The target was a polyhydroxyalkanoic acid synthase from Ignavibacteriota, possibly a single domain of it. The binding site combined a largely hydrophobic helical surface with neighboring loops and strand edges.

Target sequence: MSRIKKQFQTKYKADELKNWVSAELLPNPMLSQAINQAAWNGYDLFLDTKIGKGNIIIRDYLVDIDFELNFIGSMASKTIEDTLDQEFKKLESKK

Starting binder sequence: SEVDAFLERLRKQPLNAVEKLNIFLRFLAENDFSDEEIREATRKFHRVLLSMLPPEERERNRPQAERDAEELIEVVIRELNQ

Predicted starting complex, target first:
């Protein structure tokens, strides 16, 4: 079983990041077209998705992602990781 | 069957597992299948995904194949009920 554990430093505060995660990151087809279970506890997000289960921890200038991939996610793990990298790159390129 | 024909076409597409899952989910959503039909179709889809693996990796996945299939069925049912 594969695991994605990544930290992304950003120029954005936690409130901005929380909105971006909900509006831009999670709708990505590689991650989830639908959020089967999303449980926010402040800036900590638990997710149970088609690719696996895990947590996204949001702080000012930092997003910590820790996902345990299921069978589907494990088969596409490199592509999922590349997708995350590209989404955060797009975020940092915005003004 | 209609499911078998669809899955054979999907197997041939040069798509990753998530992309194939998305197309499979749409196919199920556009047809009025029973819960048992969905479970059977999903077990067939799981075999399509396994066929994408090299033989060595298929053998490494054999011990957990039933568990992975049940996990996949749970995912599919949850996605369809959204």
């Amino acid at each position: 079983m594969s695991r994605i554990k990544k930290q992304f430093q950003t120029k954005y505060k936690a409130d901005e990041l929380k909105n971006w995660v909900s509006a831009e990151l999670l709708p990505n087809p590689m991650l989830s077209q639908a959020i089967n279970q999303a449980a926010w506890n402040g800036y900590d997000l638990f997710l149970d998705t088609k690719i696996g289960k895990g947590n996204i921890i949001i702080r000012d200038y930092l997003v910590d992602i820790d996902f345990e991939l299921n069978f589907i996610g494990s088969m596409a793990s490199k592509t999922i990781e590349d997708t995350l990298d590209q989404e955060f790159k797009k975020l940092e390129s915005k003004k | 069957s209609e499911v078998d024909a669809f899955l054979e076409r999907l197997r041939k597409q040069p798509l990753n597992a998530v992309e194939k899952l998305n197309i499979f989910l749409r196919f199920l959503a556009e047809n009025d299948f029973s819960d048992e039909e969905i479970r059977e179709a999903t077990r067939k889809f799981h075999r399509v995904l396994l066929s994408m693996l090299p033989p060595e990796e298929r053998e490494r996945n054999r011990p957990q194949a039933e568990r992975d299939a049940e996990e996949l069925i749970e995912v599919v049912i949850r996605e369809l009920n959204q």

All structures and changes in binding were computed, and none was checked by measurement. Initially, binder helix 2 lay against target P29, M30, K50, I72 and M75, helix 3 covered target F71 and M75, and helix 4 ran from target F71 toward N36, D48 and K50. Each mutant was compared with the parent sequence, the best design up to that point.

The first mutant, V18L/L21Y/M52F, was a far poorer predicted binder and was dropped. Binder V18 had touched target M30, L21 had met target K50 and I72, and M52 had rested on target M75. With all three enlarged, no reliable complex emerged. Crowding was plausible, but no single substitution could be blamed.

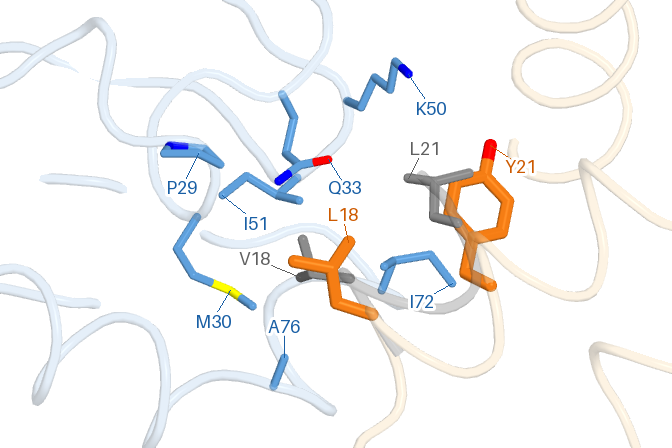
V18L and L21Y near target M30, K50 and I72, with old side chains in gray, new ones in orange and target residues in blue. These views use one predicted model apiece and draw its polar contacts as dashes; the discussion ignores those that don't recur across predictions.

V18L alone was predicted to be tolerated, and the parent stayed. The longer helix 2 side chain left target M30 for Q33, A34, K50 and I51, while binder N22 lost its hydrogen bond to target K50. These changes may have offset each other.

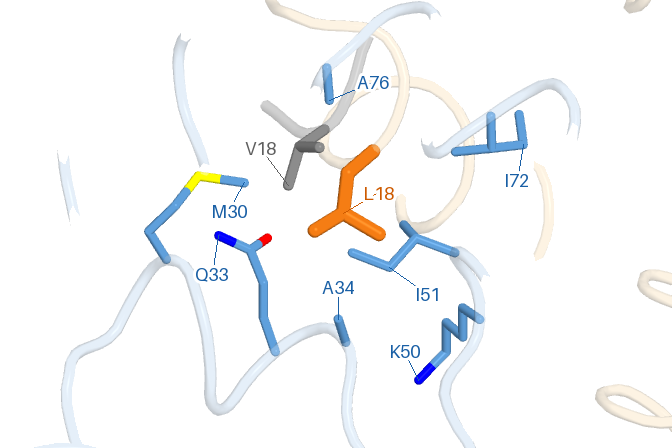
V18L among target M30, Q33, A34, K50 and I51.

E71R was strongly disfavored by the calculation. The binder's helix 4 glutamate had hydrogen-bonded to the backbone of target F71, and the mutant could not be placed with confidence. Arginine reverses the charge and cannot accept a hydrogen bond through its side chain, which may explain the loss.

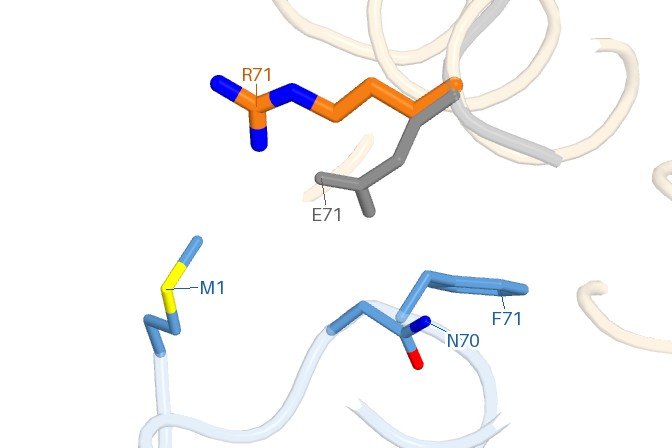
E71R laid onto the earlier design's pose, near target M1, N70 and F71.

For L49G/N61D, predicted binding was much weaker, with no dependable binding mode. Binder L49 in helix 3 had covered target F71 and M75, whereas N61 in helix 4 had only grazed F71. Glycine removes a hydrophobic side chain and tends to destabilize helices, making it the likelier cause, though it was not tested alone.

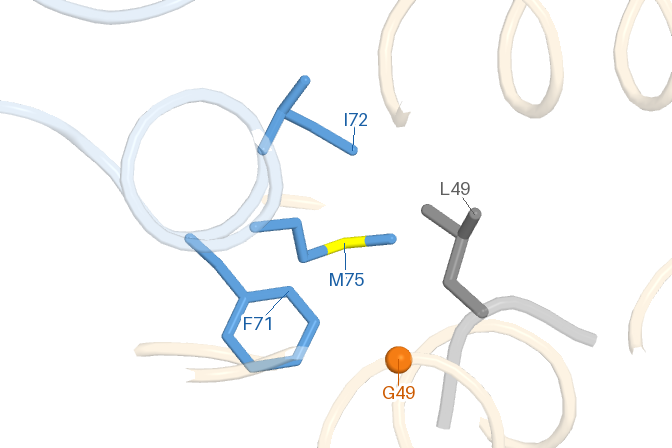
L49G beside target F71, I72 and M75.

L7F/V18L/N31R was a better predicted binder and became the parent sequence. Binder L18 kept target M30 while also reaching Q33, A34, K50 and I51. Neither position 7 in helix 1 nor loop position 31 engaged the target consistently, before or after. Since V18L alone had been neutral, the gain seemed to need at least one of the other substitutions, for reasons the contacts did not reveal.

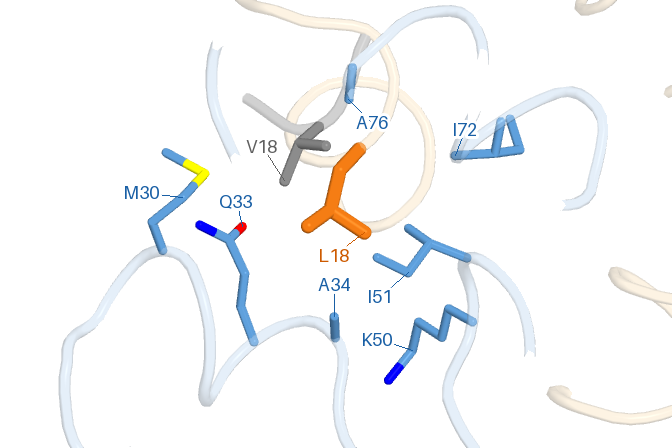
V18L with target M30, Q33, A34, K50 and I51.

N22I was predicted to bind more tightly and was carried forward. In helix 2, asparagine had hydrogen-bonded to target Q33, including its backbone, and leaned against target K50. Isoleucine replaced those bonds with packing against Q33 and kept K50. Both target side chains have aliphatic stretches, and covering them was apparently worth more than the polar contacts.

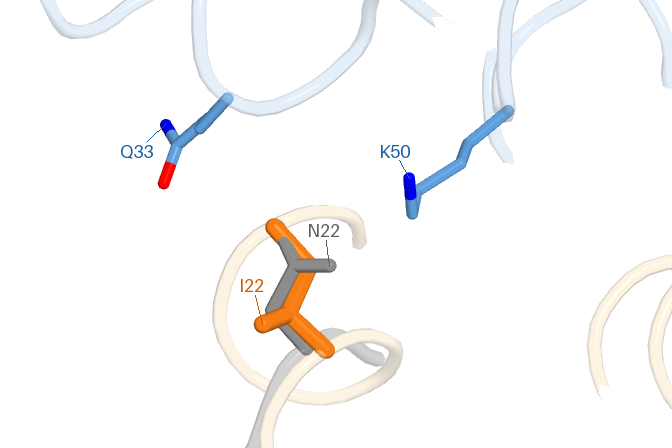
N22I next to target Q33 and K50.

V48F/L72M was favored by the calculation and became the next parent. Binder position 48 in helix 3 made no lasting target contact in either form, while position 72 in helix 4 moved from target I72 to K50. The binder shifted, bringing its loop residue N16 into a hydrogen bond with target T79, and its L18 toward target M30 and away from Q33, A34 and K50. Flexible methionine may have suited the lysine's long stem, but the two substitutions could not be credited separately.

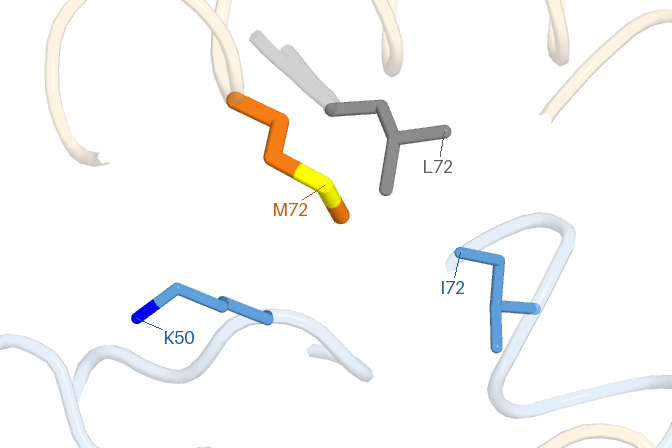
L72M near target K50 and I72, with the old binder laid onto the new pose.

Q64E weakened predicted binding and was not kept. The helix 4 glutamine had touched target M1, but glutamate made no persistent contact. The pose moved again: binder N16 left target T79, and binder L18 returned to target Q33, A34 and K50. A charged group, costlier to remove from water, may have fitted this edge less well than a neutral amide.

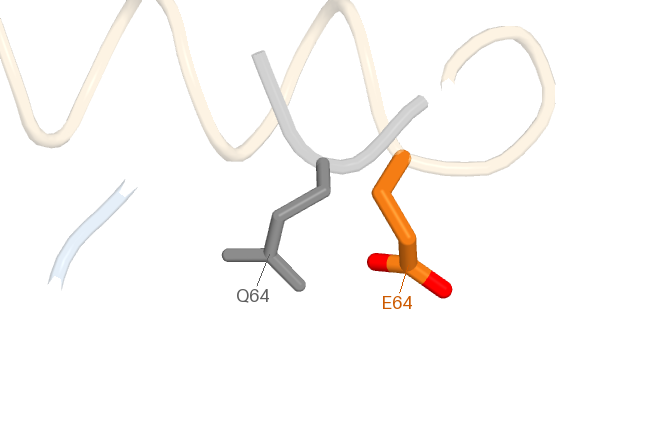
Q64E with the old binder laid onto the new pose and no target residue close enough to be drawn.

E19K/L21Y/M72G was predicted to be damaging. In binder helix 2, K19 only brushed target M30, where glutamate had packed, and Y21 added target K50 to its contact with I72. Binder G72 gave up the methionine's contact with target K50. Hydrogen bonds from binder N16 to target T79 and binder R26 to target Q33 also disappeared, so the loss had several possible sources.

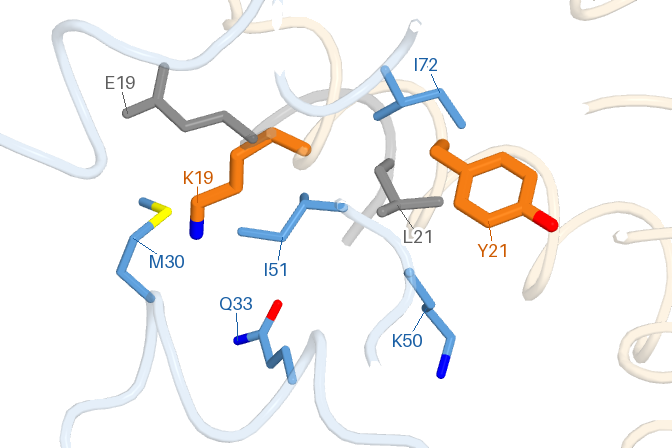
L21Y and E19K near target M30, Q33, K50, I51 and I72.

L21H/I22H/L49V was predicted to bind more weakly. Binder H21 touched target K50 as well as I72, and binder H22 retained target Q33 but exchanged M30 for A34. The shorter binder V49 held target F71 and M75 but no longer reached I72. More polar side chains and a shorter reach probably suited this hydrophobic surface less well, although their effects were not separated.

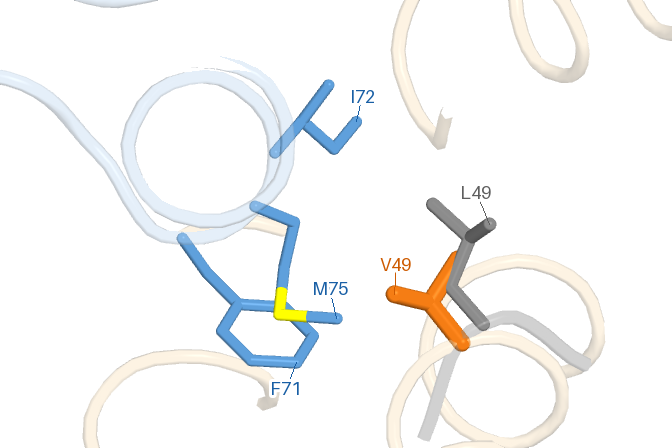
L49V facing target F71, I72 and M75.

I22F/H46F left predicted binding about the same, and the parent was retained. Binder F22 added target A34 to M30 and Q33, and binder F46 in helix 3 added target F71 to I72, while neighboring F45 lost that isoleucine. The rings were accommodated together, but their wider contact brought no net benefit.

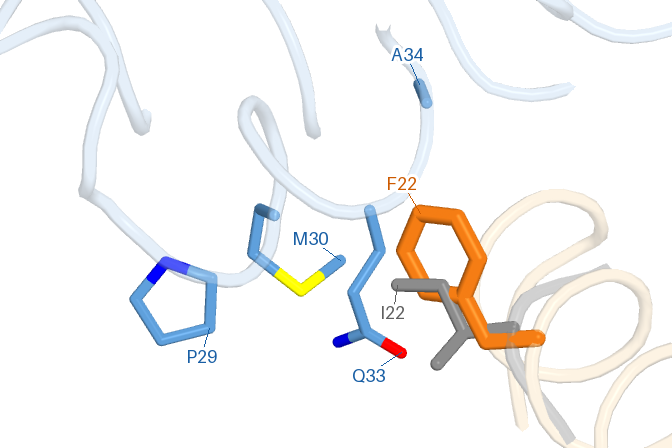
I22F beside target P29, M30, Q33 and A34.

D68Y was disfavored by the calculation. The helix 4 aspartate had sat against target N70 and hydrogen-bonded to the backbone of target F71. Tyrosine touched both residues but lost the bond, and binder F45 lost target I72. A compact acceptor seemed to serve this exposed backbone better than a bulky ring.

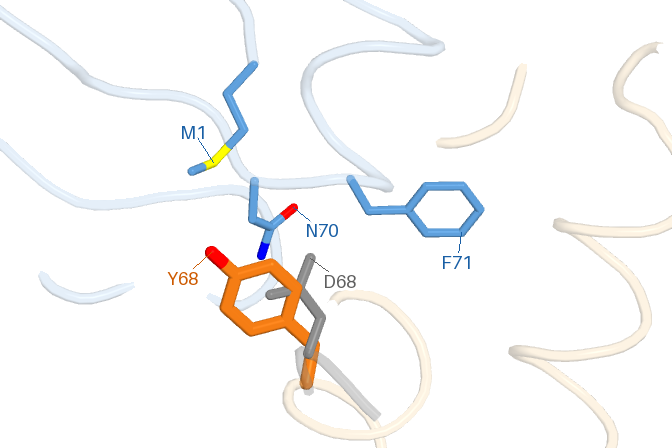
D68Y near target M1, N70 and F71.

N16R/R26M was predicted to be severely damaging, and no credible pose was obtained. Binder N16 had hydrogen-bonded to target T79, and binder R26 in helix 2 to target Q33. Arginine is much longer than asparagine, and methionine cannot replace arginine as a donor, so both polar anchors may have been disrupted.

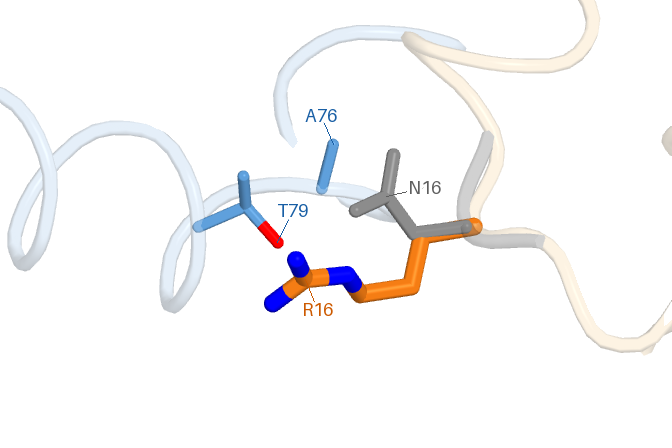
N16R laid onto the earlier design's pose, near target A76 and T79.

L21Q was a poorer predicted binder. Glutamine still touched target I72, but binder R26 lost its bond to target Q33 and binder M72 lost target K50. A polar amide was probably a worse partner for isoleucine than leucine had been, and may have unsettled the surrounding interface.

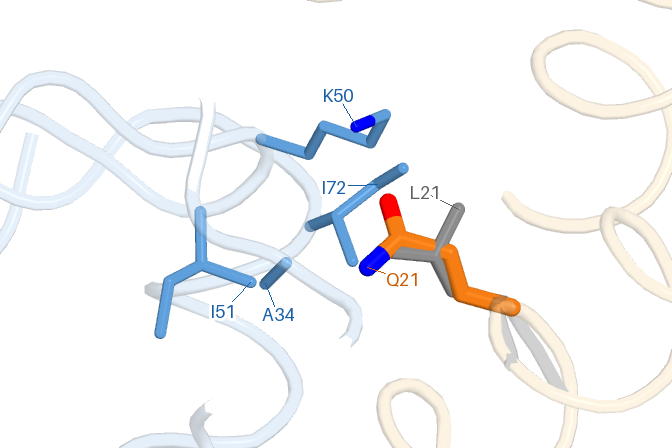
L21Q among target A34, K50, I51 and I72.

L53F was predicted to be tolerated but did not displace the parent. This binder loop position lay against target F71 and M75 with either side chain, suggesting that leucine already supplied enough hydrophobic cover.

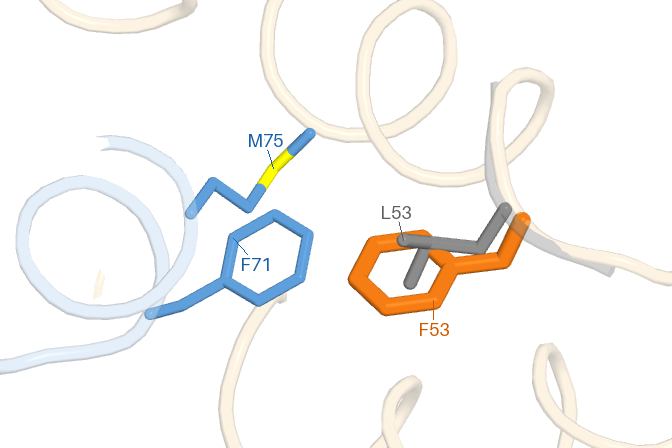
L53F against target F71 and M75.

With E56D/N61V, predicted binding was essentially unchanged. In binder helix 4, position 56 had no stable target contact with either acid, and valine at 61 met target F71 as asparagine had. Binder H46 gained that phenylalanine while binder L53 lost it and target M75, possibly an even trade.

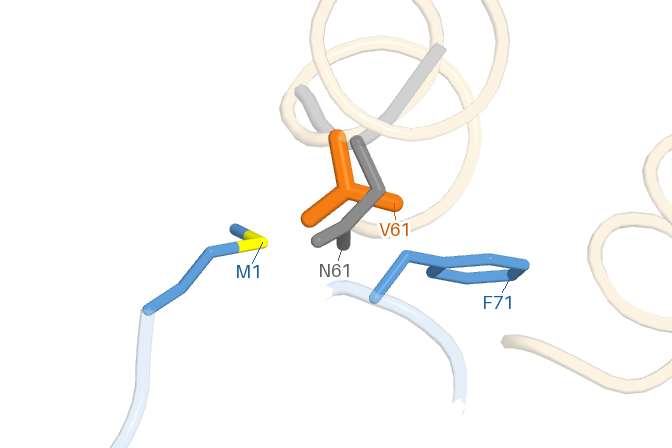
N61V near target M1 and F71.

The best design remained the parent carrying L7F, V18L, N22I, N31R, V48F and L72M. It was a far better predicted binder than the start, and its interface was modelled with confidence.

Final binder sequence: SEVDAFFERLRKQPLNALEKLIIFLRFLAERDFSDEEIREATRKFHRFLLSMLPPEERERNRPQAERDAEEMIEVVIRELNQ

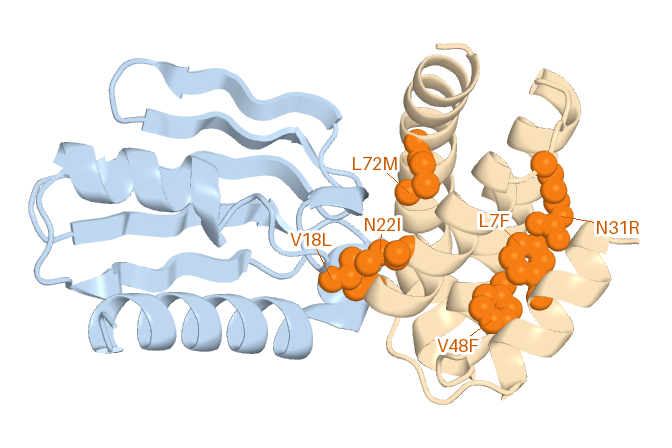
The whole final complex, with the target in pale blue, the binder in pale orange and side chains that differ from the start as orange spheres.

Overall, the predictions favored hydrophobic cover over target F71, I72 and M75, supplied mainly by binder L21, L49 and L53, with phenylalanine equally acceptable at 53. They also favored nonpolar side chains at binder 18, 22, 25 and 72 against target M30, Q33 and K50, with the clearest evidence for isoleucine over asparagine at 22. The polar contacts of the best design paired binder N16 with target T79, R26 with target Q33, D68 with the target F71 backbone and E79 with target K50.

The single substitutions to avoid, by these predictions, were glutamine at binder 21, glutamate at 64, tyrosine at 68 and, in the starting design, arginine at 71. Shrinking binder 49 or 72, placing tyrosine or histidine at 21, and replacing N16 and R26 were disfavored only in combinations. The calculation favored a close hydrophobic fit bordered by well-placed hydrogen bonds, and extra aromatic bulk at the interface brought no predicted gain.